The target is a MarR family transcriptional regulator, or possibly one domain of it: MTDLKNFPEKFLTSHSDGPQSGRQGWQAIKNSAVQQAAMEAFFFGYQAFTAKPDEMLAKRGLSRVHHRILFFIAKYPGLNMTELLRYLGVSKQALNTPLRQLMEMNLVLSEAAPDDKRKRLLGFTPEGAKLEQALRREQARLLQRVFGEMDEEAVQGWLEVNRALARSRQERA

The starting binder is a nanobody, numbered sequentially along its chain, as is the target: QVQLQESGGGLVQAGGSLRLSCAVSGITVSSYWMYWYRQAPGKQRELVAIILRSGSTNYADSAKGRFTISRDNTKNTVYLQMDNLKPEDTAVYYCNAAGRGSSYWGQGTQVTVSS

In silico complex, binder last:
């Protein structure tokens, strides 16, 4: 059995010790203990999901912000700086140093946009593509392992919940 | 409507040369970043060479000094000249065009390098 040192042991067990939990079907979603359990699950699940990529990047002196840059360059070849800032939700100041580091390490390329020479379009070098692929493979491996232990309905439910959360943020933007 | 068609693959002995071609229709090669990828059986697809819209190039370490990407804008065609081929170069080679929000792939051409 894996040693689960990075979160409280109670997190793995029932979120309820008493009769106030979940007796009324979907009435449980209004229960604060259930809501707190969902918040913790999201937090610790995300930490687990990023743990191996974070470790791999740390060996190169890089961090999670670099992973996010690499992810969006992989998803949207030729995106410009403005698009990257919007997708990441960060200031230009917060992005400039990590992006420069990736360029100096020969992981990311840039080229002036054809319609505006002041805009820089971003893409990978072969080494940058190789790194992003390795990071993504580790996350895919984790998902395969975890989903393999789950009923199909649970995985589908997880996808549906996360899509609903994403839509909720887009509607408020 | 956009088509990328690779050709020029085949069987060659180690130390030999091949020139791959990627004939493109439906888009203008000089308006896209053009790539060559390769994938050996059971392995992940690997980016080998890039030619930017400016004509600047970039290569994987495994390809530097042996491979040359180029393009002919009048024929709307991208090339990969492969010299001093090694058995490790055996793979299906794919041409790829990428722009803002769009990515197009060819069907691939087999390169087999015998020892």
């Amino acid at each position: 059995m894996t040693d689960l040192k990075n979160f409280p042991e109670k997190f793995l067990t029932s979120h309820s010790d008493g009769p106030q939990s979940g007796r009324q079907g979907w009435q449980a979603i209004k229960n604060s203990a259930v809501q707190q359990a969902a918040m913790e699950a999201f937090f610790f699940g995300y930490q687990a999901f990023t743990a191996k990529p974070d470790e791999m990047l740390a060996k190169r002196g890089l961090s999670r912000v670099h992973h996010r840059i690499l992810f969006f360059i992989a998803k949207y070849p030729g995106l410009n700086m403005t698009e990257l800032l919007r997708y990441l939700g960060v200031s230009k100041q917060a992005l400039n140093t990590p992006l420069r580091q990736l360029m100096e390490m020969n992981l990311v390329l840039s080229e002036a946009a054809p319609d505006d020479k002041r805009k820089r379009l971003l893409g990978f070098t072969p080494e940058g593509a190789k790194l992003e692929q390795a990071l993504r493979r580790e996350q895919a491996r984790l998902l395969q392992r975890v989903f393999g232990e789950m009923d199909e309905e649970a995985v589908q439910g997880w996808l549906e919940v996360n899509r609903a959360l994403a839509r909720s943020r887009q509607e408020r933007a | 409507q956009v088509q990328l068609q690779e050709s020029g693959g085949g069987l060659v002995q180690a130390g030999g040369s091949l020139r791959l071609s990627c004939a493109v229709s439906g888009i203008t090669v000089s308006s896209y970043w053009m790539y060559w990828y390769r994938q050996a059986p059971g392995k992940q697809r690997e980016l080998v060479a890039i030619i930017l819209r400016s004509g600047s190039t970039n290569y994987a370490d495994s390809a530097k000094g042996r491979f040359t990407i180029s393009r002919d804008n009048t024929k709307n065609t991208v090339y990969l000249q492969m010299d001093n081929l090694k058995p490790e170069d055996t793979a299906v080679y794919y041409c790829n065009a990428a722009g803002r929000g769009s990515s197009y792939w060819g069907q691939g051409t087999q390169v087999t390098v015998s020892s």

Every structure and outcome here is computed rather than measured, with each change judged by how a predicted model of the complex rates the interface.

What happens when the binder's CDR3 receives the substitution G101H? Predicted affinity increases. The glycine only grazes the target's P77, and the histidine holds no lasting contact, so its own interactions do not explain the gain. Elsewhere, the binder's N58 gains a hydrogen bond to the target's N106, and binder I50 trades target T125 for L109. This design becomes the parent, the one on which further substitutions are made.

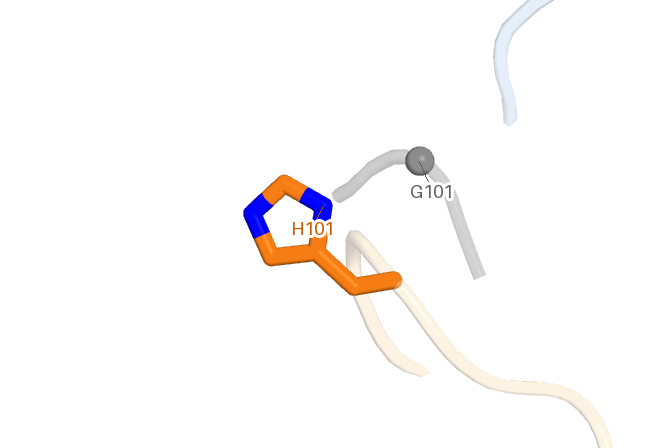
G101H is shown with the old side chain gray and the new one orange, and no target residue lies close enough to be drawn in the blue used for the target. Here and below, any dashes link polar atoms that lie close in one sampled model; a bond that most other predictions lack is treated as absent in the text.

How does R53T, in CDR2, compare with that parent? Computed binding goes up. The arginine forms a salt bridge with the target's E111 and a hydrogen bond to the backbone of A112. Threonine gives up both, but keeps the backbone hydrogen bond to E111, adds another bond to that residue, and still rests against E111 and P114. The binder's W33 also reaches target L121. A compact side chain seems to suit this spot better than a long, charged one. R53T is carried forward.

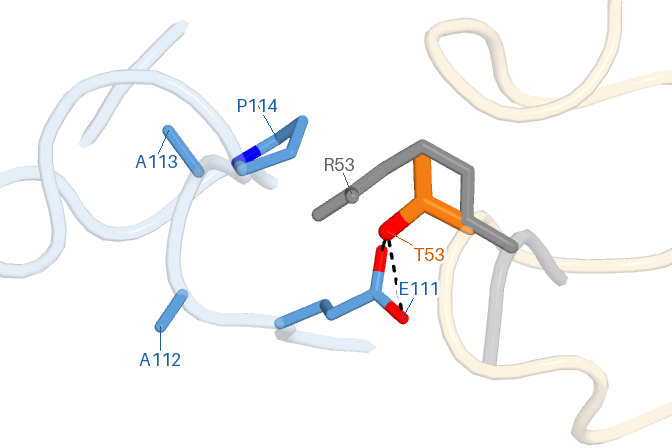
R53T is shown with the target's E111, A112, A113 and P114.

What about S54I, next door in the same loop? Predicted affinity decreases sharply. The serine hydrogen bonds to the target's E111 through both backbone and side chain. Isoleucine keeps the backbone bond but can offer only hydrocarbon to the acidic group, a likely reason for the drop. Binder W33 also loses target L121, and binder R100 switches its salt bridge from target D115 to E83. The parent keeps S54.

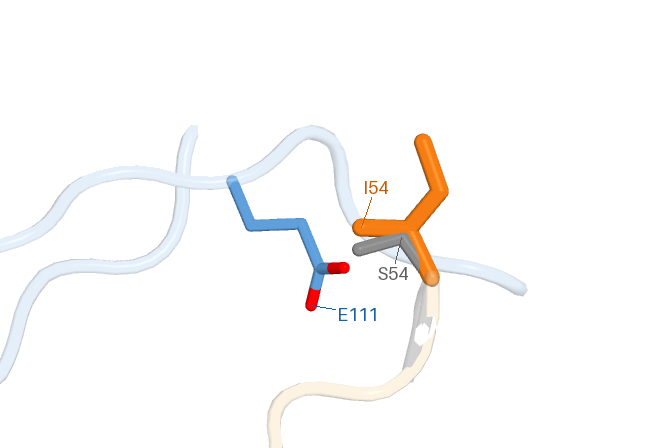
S54I is shown with the target's E111.

Does R100I, in CDR3, help or hurt? It is expected to hurt. The parent's arginine pairs with the target's D115, whereas isoleucine has no charge and merely brushes G78, N80, A113, K119 and L121. Those glancing contacts apparently cannot make up for what a long, basic side chain offers in these largely polar surroundings. R100 stays.

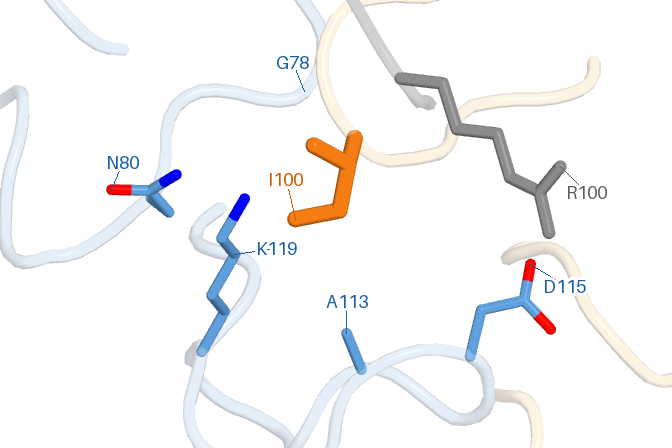
R100I is shown with the target's G78, N80, A113, D115 and K119.

How does a round that combines I50Q in CDR2 with S103V in CDR3 turn out? The design ranks far lower. Binder I50 lies against the target's T125 and P126, and glutamine exchanges that packing for a hydrogen bond to the backbone of F124. The binder's N58 and A60 lose nearby contacts too. At binder position 103, valine touches target P77 just as serine does. The larger disturbance is around position 50, but the two effects cannot be separated, and neither substitution is kept.

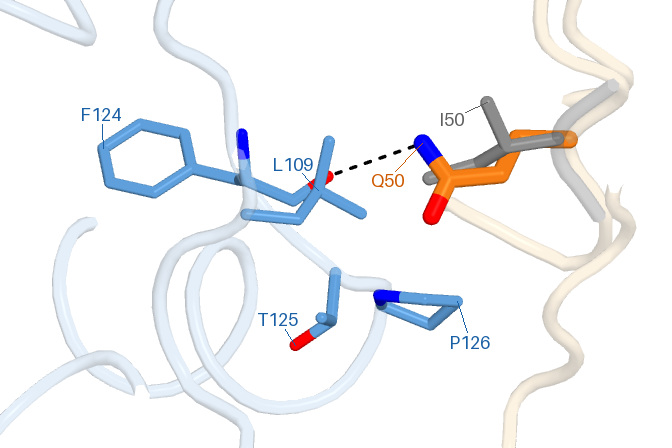
I50Q is shown with the target's L109, F124, T125 and P126.

And if I50P is paired with S102L in CDR3? Together they are expected to enhance affinity. Proline retains the contact with the target's P126 while letting go of T125, and its small nonpolar ring may sit comfortably against the target's own proline. Leucine at binder position 102, like the serine before it, only skims target P77. Meanwhile, binder L52 picks up target L109 as binder N58 releases it, and binder H101 now leans on target Y76. Neither substitution can be credited alone, and both enter the new parent.

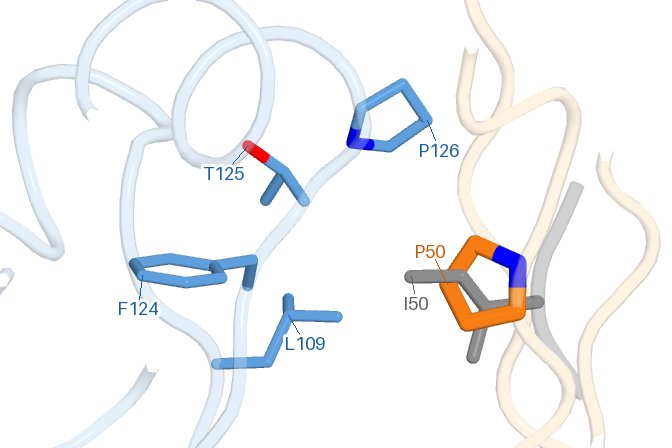
I50P is shown with the target's L109, F124, T125 and P126.

What does S31G do in CDR1? Predicted affinity is essentially unchanged. Serine and glycine both make only a faint contact with the target's P114, so removing the side chain appears to take little from the interface. The parent retains its serine.

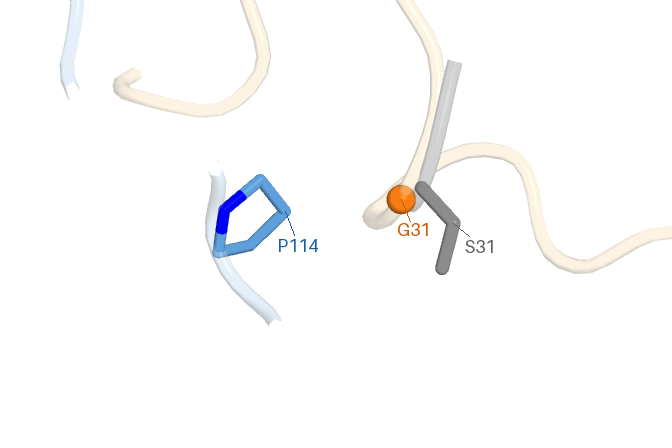
S31G is shown with the target's P114.

What follows from T53V, which replaces a CDR2 hydroxyl with a methyl group? Computed binding holds about level. Valine loses the threonine's side-chain hydrogen bond to the target's E111, but preserves the backbone bond and the contact with P114. Since both residues are small and branched, shape probably matters more here than the hydroxyl, which also fits threonine's advantage over arginine. T53 remains.

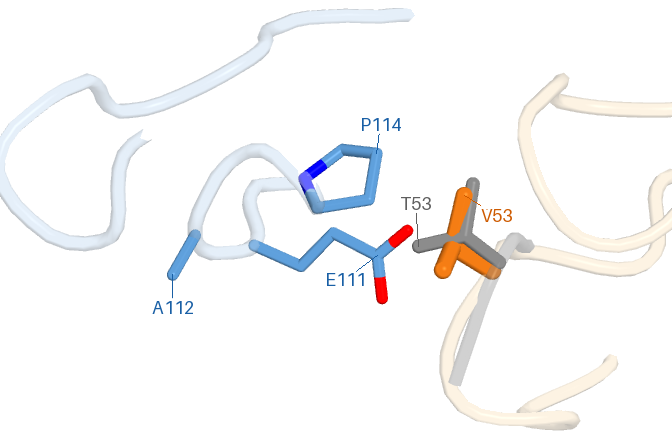
T53V is shown with the target's E111, A112 and P114.

How does the design respond to L102K in CDR3? It ranks about the same. Leucine and lysine each pass lightly by the target's P77. When a nonpolar residue and a charged one are interchangeable, the side chain is probably doing little at the interface. That hints that the proline contributes more in the I50P and S102L pair, though it does not prove it. The parent keeps L102.

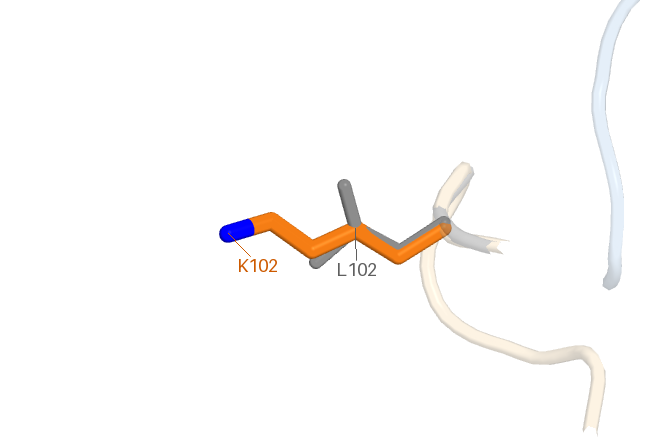
L102K is shown with no target residue near enough to be drawn.

Where does S30N, in CDR1, leave the design? Predicted affinity hardly moves. Neither serine nor asparagine stays in touch with the target, so the added amide has no evident partner there. The substitution is not adopted.

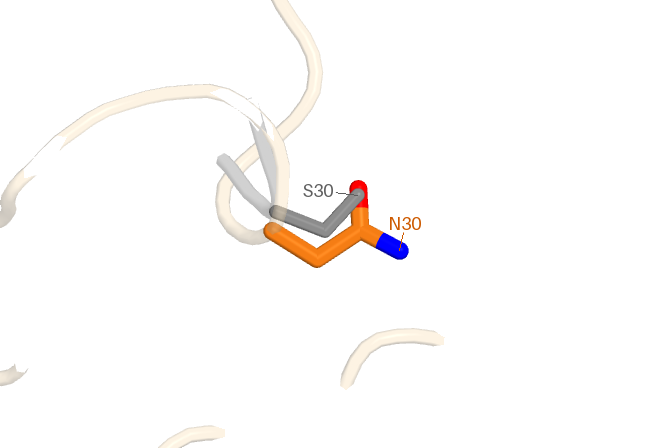
S30N is shown with no target residue within drawing range.

What is the effect of N58H in CDR2? It is expected to make little difference. The asparagine hydrogen bonds to the target's N106 and lies against T125 and P126, while histidine drops these and settles against L109. The new packing may offset the losses. The salt bridge from binder R100 to target D115 also disappears, which suggests that this bridge alone does not decide an outcome. N58 stays in the parent.

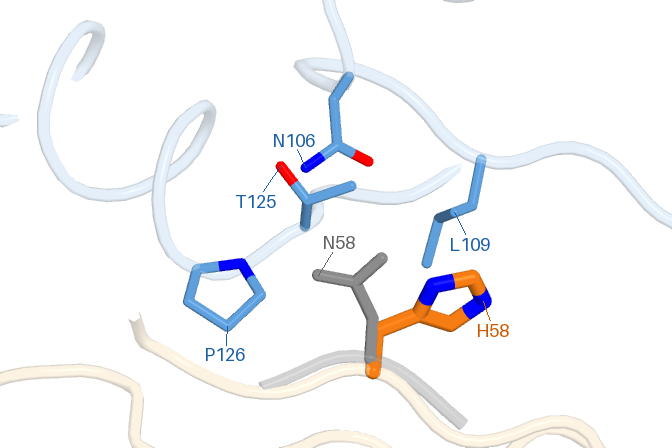
N58H is shown with the target's N106, L109, T125 and P126.

How does G99I fare in CDR3? Computed binding goes down. The glycine makes slight contact with the target's P77 and G78, whereas isoleucine reaches L121 and the loop's contacts rearrange. Binder H101, which in this parent has a backbone hydrogen bond to target P77 and sits against E83, loses both interactions. Binder R100 takes over those partners, leaving target D115 and coming near the similarly charged K119. Glycine's small size or flexibility probably allows the better loop arrangement, and it is retained.

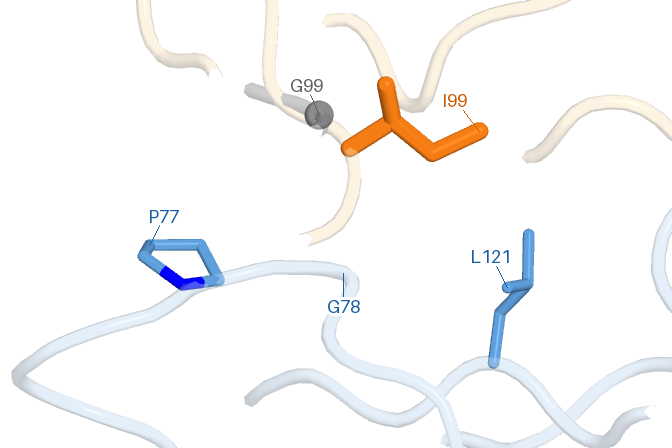
G99I is shown with the target's P77, G78 and L121.

What does S31N bring to CDR1? The design ranks roughly level with the parent. Asparagine, like serine, is only just in reach of the target's P114. Together with the glycine result, this suggests a peripheral position that accepts various small residues. The parent is unchanged.

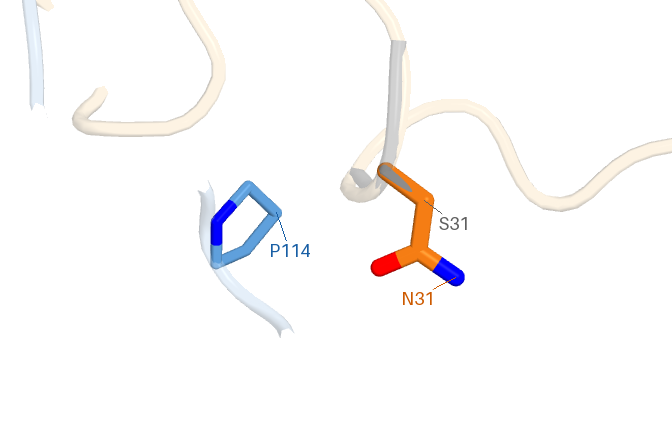
S31N is shown with the target's P114.

What comes of W33Y, an exchange of aromatic residues in CDR1? It is expected to reduce affinity greatly. The tryptophan spreads across the target's strand residues L109, E111, L121, L122 and G123, and hydrogen bonds to E111. Tyrosine bonds to the backbones of E111 and L121 and still covers part of the patch, but loses L109 and L122. The broad double ring seems to provide a fit that new backbone bonds cannot replace. W33 is kept.

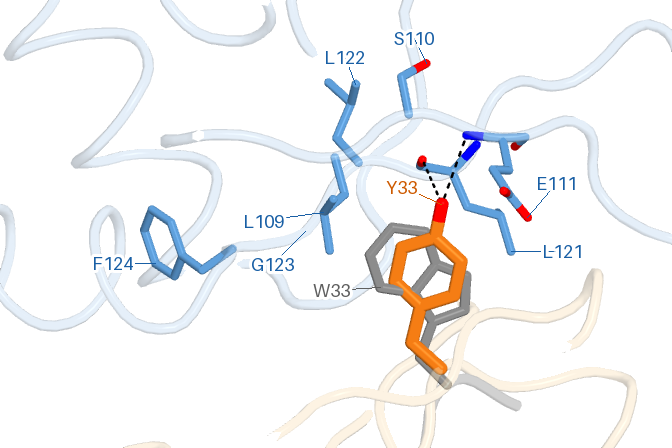
W33Y is shown with the target's L109, S110, E111, L121, L122, G123 and F124.

And what of Y59V, an aromatic-to-aliphatic change in CDR2? Computed binding stays about where it is. Both side chains have only marginal contact with the target's P126, so this ring appears to add little to the interface. New contacts from binder L47 to target F124 and from binder D61 to target E127 bring no clear benefit. The parent keeps Y59.

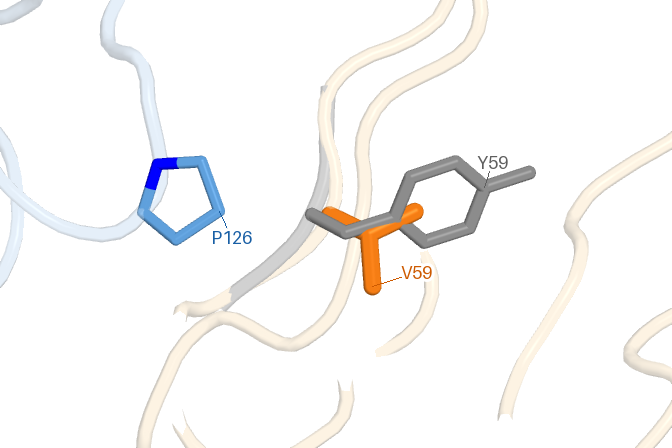
Y59V is shown with the target's P126.

Which way does L52F, also in CDR2, move the prediction? Predicted affinity decreases. Phenylalanine touches the same target residues as leucine, L109 and E111, but other contacts give way. Binder W33 loses L109, binder S103 loses target P77, and binder R100 loses its bridge to target D115. The bulkier ring may crowd the tryptophan, with which it shares this patch. L52 remains.

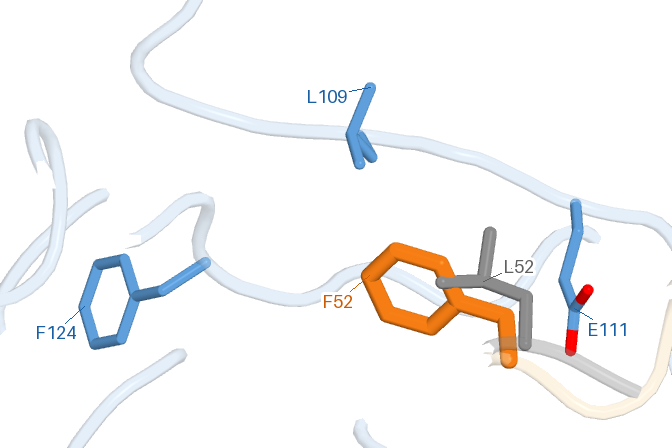
L52F is shown with the target's L109, E111 and F124.

What happens with P50Y in CDR2? The design ranks much lower. Proline sits against the target's P126, but with tyrosine the complex can no longer be modelled reliably, so no new contacts can be described. A large polar ring may not fit a space that accepts isoleucine and proline, although that is only an inference. The parent keeps P50.

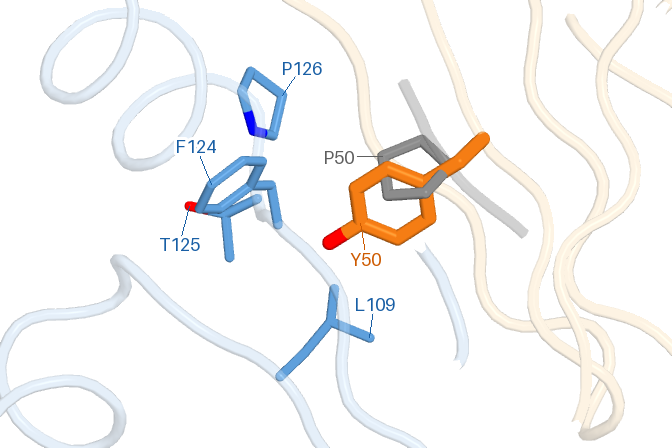
P50Y is shown with the target's L109, F124, T125 and P126.

How do W33R in CDR1 and H101K in CDR3 perform together? Computed binding goes down steeply. Arginine replaces the tryptophan's broad coverage of the target's strands with a hydrogen bond to the backbone of L122. The histidine rests against the target's Y76 and E83 and hydrogen bonds to E83 and the P77 backbone, while lysine only grazes P77. Binder R100 also loses target D115. Extra positive charge evidently does not compensate, even with acidic target residues nearby. The W33Y result makes the loss of tryptophan a likely contributor, but this round cannot divide the blame, and neither substitution is kept.

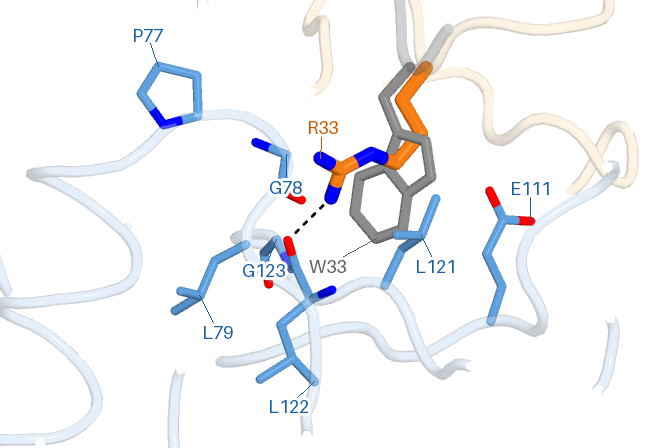
W33R is shown with the target's P77, G78, L79, E111, L121, L122 and G123.

The best design overall carries I50P, R53T, G101H and S102L, and it ranks far higher than the start, with a confidently predicted interface: QVQLQESGGGLVQAGGSLRLSCAVSGITVSSYWMYWYRQAPGKQRELVAPILTSGSTNYADSAKGRFTISRDNTKNTVYLQMDNLKPEDTAVYYCNAAGRHLSYWGQGTQVTVSS

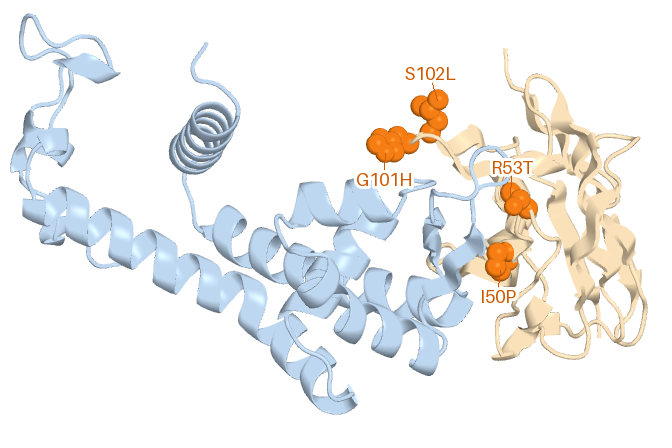
The final complex is shown with the target pale blue, the binder pale orange, and the side chains that differ from the start as orange spheres.

What, then, does this target want from a binder? The predictions favor broad packing over its strands, with hydrogen bonds around E111. That means tryptophan at binder position 33, leucine beside it at 52, a small branched residue such as threonine or valine at 53, and serine at 54. Against the target's P126, they favor a compact nonpolar residue at binder position 50, with proline present in the best design.

In CDR3, the predictions favor glycine at 99, arginine at 100 within reach of the target's D115, and histidine at 101, which in the final model meets the target's Y76, P77 and E83. Binder S103 also touches P77. The framework's Q44 and R45 engage the target's Q133, with Q44 reaching R137 as well, and binder L47 lies against target P126 and A129, though these positions are not varied here. Binder positions 30, 31, 58, 59 and 102 tolerate the alternatives tried.

The predictions argue against replacing W33, adding bulk at binder positions 50, 52 or 99, and putting isoleucine in place of S54 or R100. They also discourage giving up close packing for a new hydrogen bond or an extra charge.